# Side-chain changes in an antibody against a plant alpha-amylase/branching enzyme domain

A tryptophan in a loop is the landmark of this site, which also holds a good many phenylalanines across its strands, helices and loops. The target is an alpha-amylase/branching enzyme C-terminal all beta domain-containing protein from flowering plants (Mesangiospermae), possibly just one domain of it, and the binder is an antibody Fv. Nothing here rests on measurement: the structures and the effects on binding are all computed.

Target sequence: MQQFDQAMQHVEAKYGFMTSEHQYVSRKDEGERVIVFERGNLVFVFNFHWHESYCGYRVGCSKPGKYKIVLDSDDLLFGGFNRLNHDVEFFSAEGWYDNRPRSLLVYAPNRTAVVYALVEDEPKATGNLQLTENVKNC

Starting Fv: VH: QVQLVQSGAEVKKPGASVKVSCKASGYTSKLSAINWMRQAPGQGLEWMGWIFEPIAVPTYADKFQGRVTFTLDTSISTAYMELSRLRSDDTAVYYCARSIFLGLIFDYWGQGTLVTVSS VL: DVVMTQSPLSLPVTLGQPASISCRSSQSLLFSNGIYLLHWYLQKPGQSPQLLIYLASKRFSGVPDRFSGSGSGTDFTLKISRVEAEDVGVYYCMQAYTPPPTFGQGTKLEIK

The two are predicted to dock like this:
């Protein structure tokens, strides 16, 4: 548990999300037990469901470009089950979803918090949702 | 390190409300939840629900739905539990406890707040 | 709700001797790949509960290695290899598999 706090401090140092002036909750679904929100260039995907994991789950985001997982509560280091590959690259797709201009297609394992960071901004990028290894290997 | 410090003991009459505070320190991450449990005298522990710190979203155990409210004041790192329409069987020690989001591993607990409900 | 049943409810132990506490759930707590959502807490006299063992078998930071947890399915055990005076208190198991999370009724460990 102390290791998770340290990992969050590292994410704050690198991405500065705690000082962001804007937080946008794009999804709060009682039935699915999912909350998606953004701060800065980070997308937070929380699955509170006790049993249901969601393969190929679409989440809204603000920016065109490459996103990567930067924090994962399911990591073995934190006592999780390591269901997500952190080397996977996510390219945001064009098209409105959940009142956001773009979206990602992710695996949202049950009882996890996963943070995706914009690591390369590509303002003119276009394209469709991509099936990544995390989704293919659900 | 991580500490959860609760407000002091309270004595209430049936029908009243009580608001217990839980001040957190020693961690900067807000990817956690504050859980509330209670323990009646000489009895075991009962989970009342939680509030997810990043966006102050509460979840209540069905038994307490409609009588309990969880809130956060992030400016002072403090969570609150308010239980209304108190009755004598609400007499208990009330605890706050932190869980990392993965769910319901309570790694740090407050010291407890005794709430006594009597006529 | 998932019912958690502990035995014994009272456990007098001589200092330095082993102790064993059983916890049984009314349904399987298997999450995935041999991971069980069962946690153990100790409440020392006059104190709040503290985490000892999580995920059936993992020791929390600072917990002495004389504490160990085991079990699978519906049957779980907490063992203390050599009881010390500081181990006195009430031990609770808790399931985190299905809402609401529920606790066993407690096992009071005493030095005789």
């Amino acid at each position: 548990m102390q290791q998770f706090d340290q990992a969050m401090q590292h994410v704050e140092a690198k991405y500065g999300f705690m000082t962001s002036e804007h937080q946008y909750v794009s999804r709060k679904d009682e039935g699915e037990r999912v909350i998606v929100f953004e701060r800065g260039n980070l997308v937070f995907v929380f699955n509170f469901h006790w049993h249901e994991s969601y393969c190929g789950y679409r989440v809204g985001c603000s920016k065109p470009g490459k996103y990567k997982i930067v924090l994962d509560s399911d990591d073995l280091l934190f006592g999780g089950f390591n269901r997500l590959n952190h080397d996977v690259e996510f390219f945001s797709a064009e098209g409105w979803y959940d009142n956001r201009p773009r979206s990602l297609l992710v695996y949202a394992p049950n009882r996890t918090a996963v943070v995706y960071a914009l690591v390369e901004d590509e303002p003119k990028a276009t394209g469709n949702l991509q099936l990544t290894e995390n989704v293919k290997n659900c | 390190q991580v500490q959860l410090v609760q407000s002091g003991a309270e004595v209430k009459k049936p029908g009243a409300s009580v608001k217990v505070s839980c001040k957190a320190s020693g961690y900067t991450s807000k990817l956690s939840a504050i859980n509330w449990m209670r323990q009646a005298p000489g009895q075991g522990l009962e989970w009342m629900g939680w509030i997810f710190e990043p966006i102050a979203v509460p979840t209540y155990a069905d038994k307490f739905q409609g009588r309990v409210t969880f809130t956060l004041d992030t400016s002072i790192s403090t969570a609150y539990m308010e239980l209304s329409r108190l009755r004598s069987d609400d007499t208990a020690v009330y605890y706050c406890a932190r869980s990392i989001f993965l769910g319901l591993i309570f790694d740090y607990w407050g010291q407890g707040t005794l709430v006594t409900v009597s006529s | 709700d998932v019912v958690m049943t502990q035995s014994p409810l009272s456990l007098p132990v001589t200092l330095g001797q082993p102790a064993s506490i059983s916890c049984r759930s009314s349904q399987s707590l298997l999450f995935s790949n041999g991971i069980y959502l069962l946690h153990w807490y100790l409440q020392k006299p006059g104190q709040s509960p503290q985490l000892l063992i999580y995920l059936a078998s993992k020791r929390f930071s600072g917990v002495p290695d004389r504490f160990s947890g085991s079990g699978s399915g519906t049957d779980f055990t907490l063992k203390i290899s050599r009881v010390e005076a500081e181990d006195v208190g009430v031990y609770y198991c808790m399931q985190a598999y299905t809402p609401p999370p529920t606790f066993g009724q407690g096992t009071k460990l005493e030095i005789k």

HC and LC mark the antibody's heavy and light chains, and numbering runs sequentially along each chain, not by an antibody scheme. Each step changes the running best and is compared with it.

## Step 1: HC R98→N and LC L37→I

Together, HC R98→N and LC L37→I make predicted binding weaker. The first removes a positive charge at the base of CDR-H3, and the second moves a side-chain branch closer to the backbone in CDR-L1. Neither the starting Fv nor this variant can be placed reliably on the target, so there are no contacts to explain the loss. The start remains the running best.

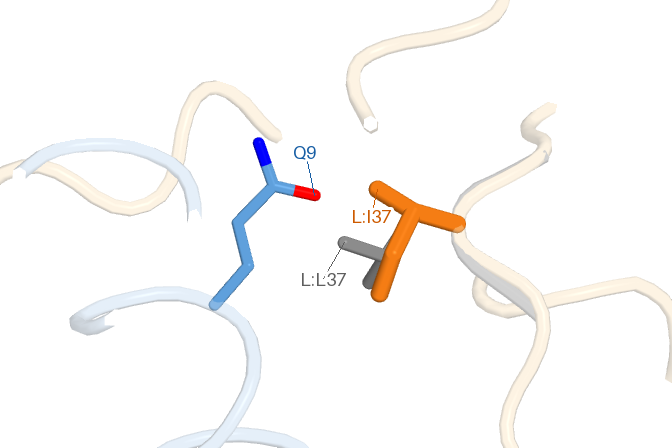
LC L37→I and target Q9, with the old binder laid onto the new pose; the old side chain is gray, the new one orange and the target residue blue. Dashes in these pictures mark polar contacts in a single prediction; a bond that most other predictions lack is treated as absent in the text.

## Step 2: HC I34→M and LC P99→L

Given HC I34→M and LC P99→L, modelled binding drops. Methionine is a longer, more flexible residue for CDR-H1, while leucine lifts a proline's restraint on the CDR-L3 backbone. The docking is uncertain both before and after, and we cannot tell which change does the harm. Neither is kept.

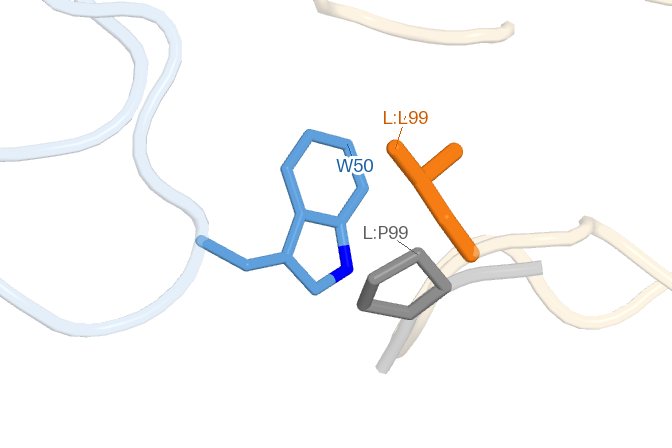
LC P99→L, shown with target W50.

## Step 3: HC Y27→R and HC F101→Q

The form with HC Y27→R and HC F101→Q is predicted to perform worse than the running best. Both changes trade an aromatic ring for a more polar side chain, in CDR-H1 and CDR-H3 respectively. Losing nonpolar surface could be costly against such an aromatic site, but with no trustworthy complex for either design that is only a guess. We stay with the start.

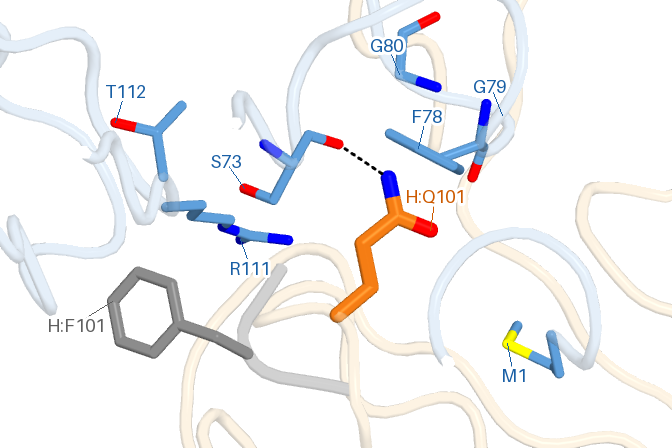
HC F101→Q, shown with target M1, S73, F78, G79, G80, R111 and T112.

## Step 4: HC P54→F

When HC P54→F is applied, contact with the target is expected to strengthen. The Fv now settles into a definite position, with the new CDR-H2 ring against target F37, F44 and F46. These strand residues form an aromatic patch, and phenylalanine probably reaches it in a way that a compact proline cannot. Freeing the backbone may help too. The change is carried forward.

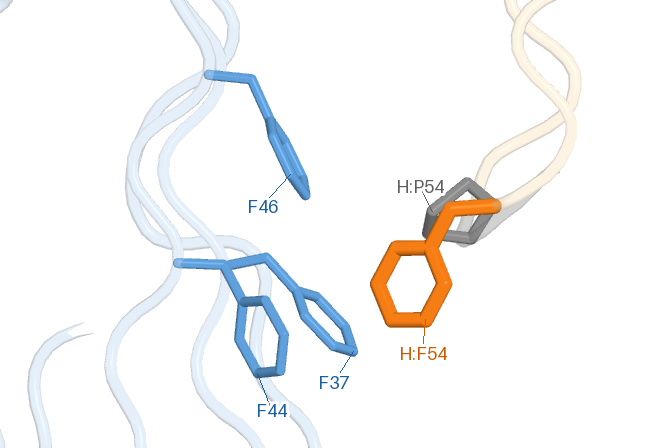
HC P54→F, shown with target F37, F44 and F46.

## Step 5: HC L102→E

The computed affinity of the HC L102→E variant seems about the same as that of the running best. In CDR-H3, the leucine lies against target F48 and R111. Glutamate keeps R111, leaves F48 and hydrogen-bonds to the backbone of target D74, which also brings it near that residue's negative charge.

Elsewhere, HC F54 picks up target F17, while HC I55 and HC F101 lose target F46. The gains plausibly offset the repulsion and lost packing. Leucine stays.

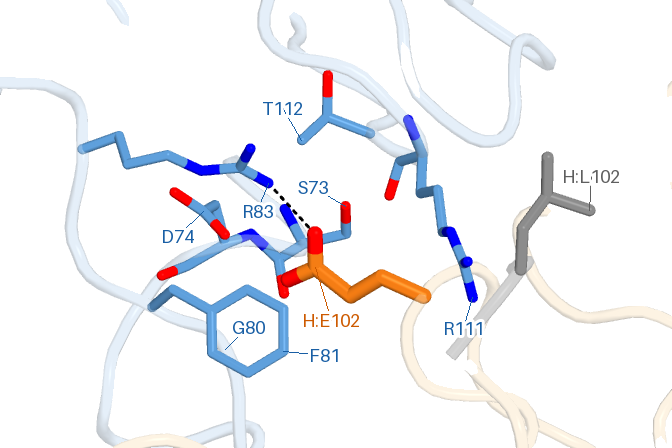
HC L102→E, shown with target S73, D74, G80, F81, R83, R111 and T112.

## Step 6: HC K30→F

The predicted consequence of HC K30→F is strengthened binding. The CDR-H1 lysine has no lasting partner, whereas phenylalanine nestles among target M8, F17, F44 and L71, where helix and strand side chains meet. This greasy surface should suit a ring much better than a charged amine.

The neighbours adjust: HC T28 gains target M8 and HC V57 gains target F48, while HC S29 leaves target F4 and M8, and HC F54 leaves target F46. This variant becomes the running best.

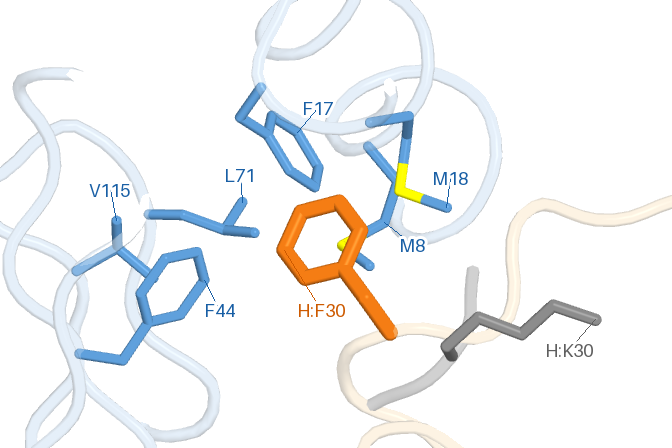
HC K30→F, shown with target M8, F17, M18, F44, L71 and V115.

## Step 7: HC L31→D

HC L31→D makes modelled binding far weaker. This CDR-H1 leucine sits in a hydrophobic pocket lined by target F4, M8, F46, L71 and A113. Of these, aspartate holds only F4, and its carboxylate ends up near that of target D5. The likely cost is lost packing compounded by repulsion.

HC T28 also loses target M8, and HC W50 and HC V57 come off target F48. New contacts elsewhere with target I35, F37 and F81 do not compensate, so leucine is retained.

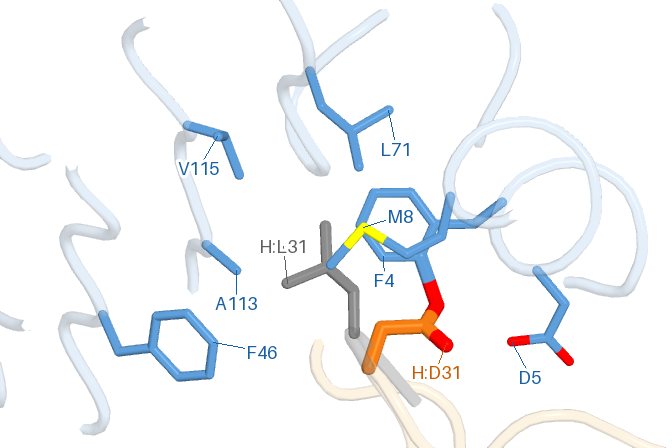
HC L31→D, shown with target F4, D5, M8, F46, L71, A113 and V115.

## Step 8: LC Y97→F

Given LC Y97→F, predicted binding stays about level. This CDR-L3 residue makes a backbone hydrogen bond to target R111 with either side chain, so the tyrosine hydroxyl appears to add little. The running best is unchanged.

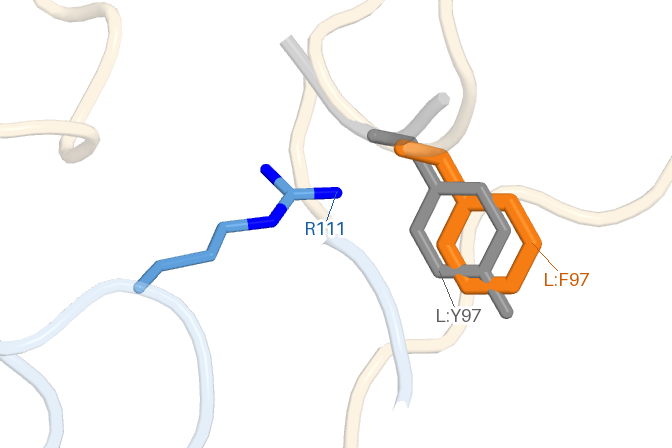
LC Y97→F, shown with target R111.

## Step 9: HC Y27→N

The HC Y27→N form is computed to perform on a par with the running best. Tyrosine and asparagine alike only graze target D5, which suggests that this CDR-H1 position is peripheral.

Other contacts shift in both directions. HC S29 gains target F4, LC P101 meets target W50, and LC T98 hydrogen-bonds to target H51, while HC T28 loses target M8 and HC F30 loses target L71. The change is not taken up.

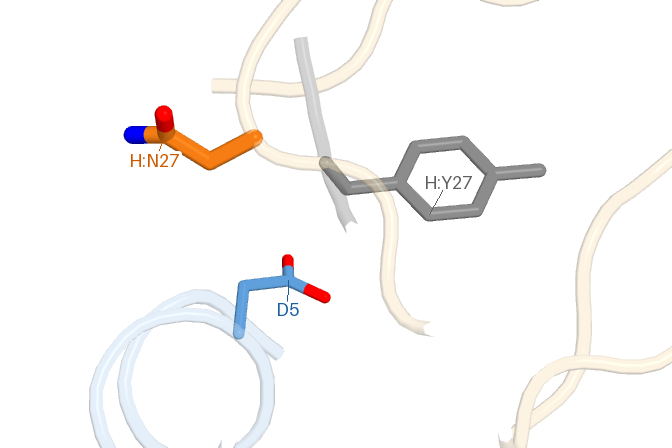
HC Y27→N, shown with target D5.

## Step 10: HC T28→I and LC P99→I

With HC T28→I and LC P99→I applied, the hold on the target is predicted to strengthen. The direct contacts do not readily explain why. In CDR-H1, threonine rests on target M8 and its replacement merely brushes target D5. In CDR-L3, proline and isoleucine both lie against target W50, the loop tryptophan.

CDR-H1 does seem to reseat. HC Y27 gains target Q9, and HC S29 gains target F4 and a backbone hydrogen bond to target D5. Meanwhile HC F30 and HC L31 lose target L71, and the latter also loses target A113. Neither change can be credited alone, and both go forward.

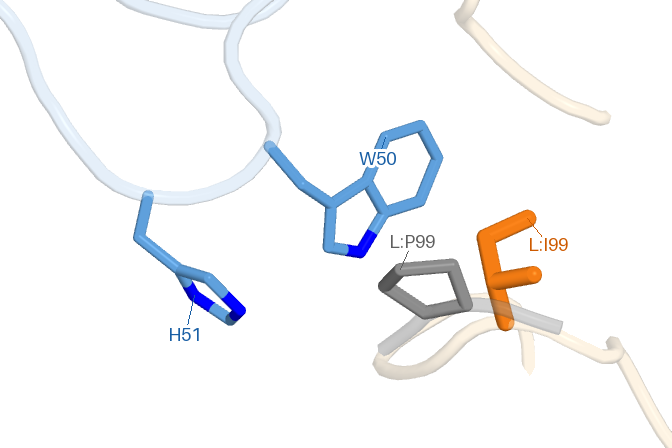
LC P99→I, shown with target W50 and H51.

## Step 11: HC F54→W

The modelled affinity of the HC F54→W variant is far lower than that of the running best. Phenylalanine at this point lies against target F37 and F46; with tryptophan, the Fv no longer docks convincingly. Since proline also does worse here, the patch seems to need a particular size and shape, and the indole may simply be too bulky. Phenylalanine stays.

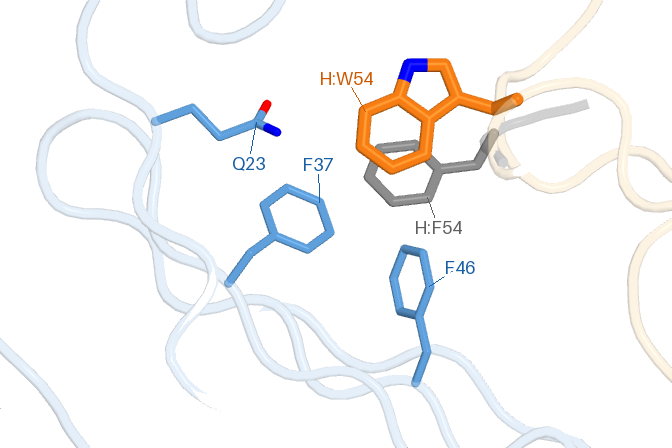
HC F54→W, shown with target Q23, F37 and F46.

## Step 12: HC F30→R and HC L104→D

The expected consequence of HC F30→R with HC L104→D is greatly weakened binding. Beforehand, HC F30 touches target M8, F17 and F44, and HC L104 in CDR-H3 leans on target W50. Afterwards no dependable arrangement emerges. Each change puts a charge where there was nonpolar packing, so either or both could be responsible. Both are discarded.

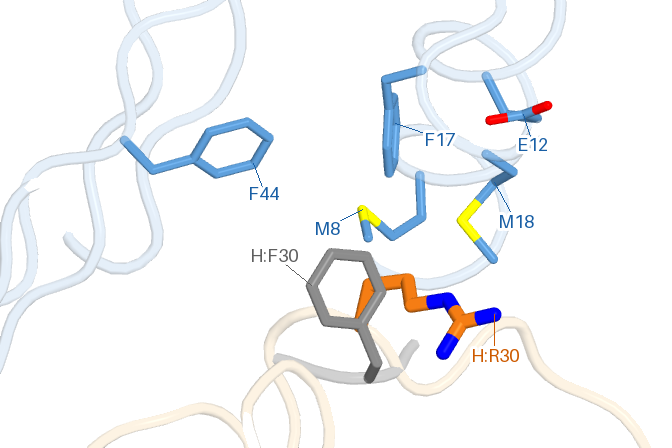
HC F30→R, shown with target M8, E12, F17, M18 and F44.

## Step 13: HC G103→L

HC G103→L makes predicted binding stronger. The CDR-H3 glycine has no persistent contact, while leucine reaches target F78, G79 and G80. Glycines leave the target's backbone open to approach, and the leucine probably gains by covering it along with the adjacent ring.

In CDR-H1, HC I28 now engages target M8, Q9 and E12, as HC Y27 releases target D5 and Q9 and HC S29 releases target F4. The leucine is carried forward.

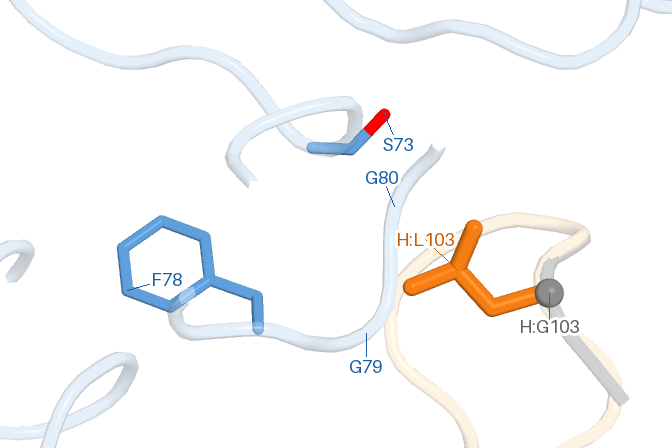
HC G103→L, shown with target S73, F78, G79 and G80.

## Step 14: LC Y54→F

Given LC Y54→F, computed binding holds roughly level. Either ring at this framework position rests on target M1 and G79, so the hydroxyl looks dispensable. HC I28 loses target F17, and HC F30 loses target M18 and R39, with no evident penalty. Tyrosine is kept.

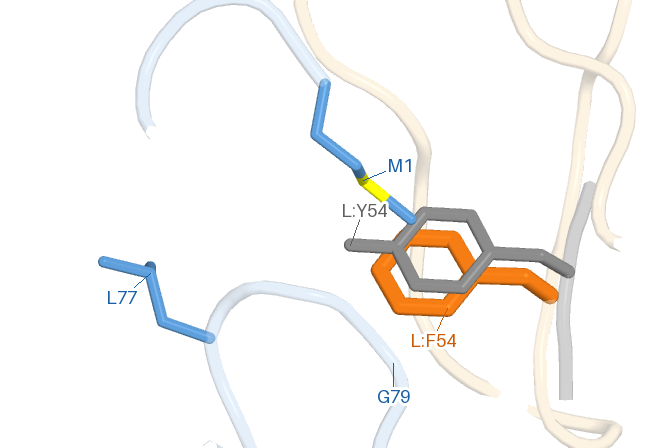
LC Y54→F, shown with target M1, L77 and G79.

## The final design and what the target wants

The best design overall comes from step 13 and carries HC T28→I, HC K30→F, HC P54→F, HC G103→L and LC P99→I. It is predicted to bind far better than the start, and its interface is modelled with confidence.

Final Fv: VH: QVQLVQSGAEVKKPGASVKVSCKASGYISFLSAINWMRQAPGQGLEWMGWIFEFIAVPTYADKFQGRVTFTLDTSISTAYMELSRLRSDDTAVYYCARSIFLLLIFDYWGQGTLVTVSS VL: DVVMTQSPLSLPVTLGQPASISCRSSQSLLFSNGIYLLHWYLQKPGQSPQLLIYLASKRFSGVPDRFSGSGSGTDFTLKISRVEAEDVGVYYCMQAYTIPPTFGQGTKLEIK

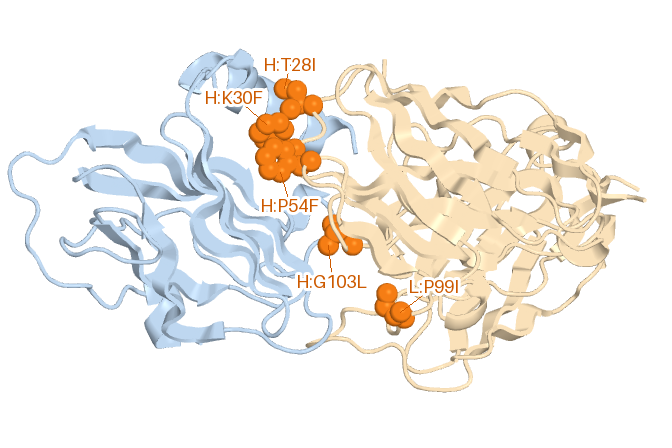
The whole final complex, with the target pale blue, the binder pale orange and the side chains that differ from the start as orange spheres.

The predictions favor a broad hydrophobic face, supplied mostly by the heavy chain. In CDR-H1, HC I28, F30 and L31 cover the surface around target M8, F17, M18 and F44. In CDR-H2, HC F54 meets target F37 and F46. In CDR-H3, HC F101 lies across target F46, F48 and R111, and HC L103 covers target F78 to G80. Single changes give the clearest support to phenylalanine at HC 30 and 54 and leucine at HC 31 and 103.

Other preferences rest mainly on the modelled contacts. Target W50 takes aliphatic partners in HC L104 and LC I99, and target F81 is met by LC F31, I35 and L37. Polar links are sparse and include a salt bridge from HC R98 to target D5. The predictions tolerate asparagine at HC 27, glutamate at HC 102 and phenylalanine at LC 54 or 97, without rewarding them.

They argue against putting charge into the hydrophobic core of the interface, especially an acid at HC 31 beside target D5, and against either proline or tryptophan at HC 54. What they favor is nonpolar side chains sized to the surfaces they cover.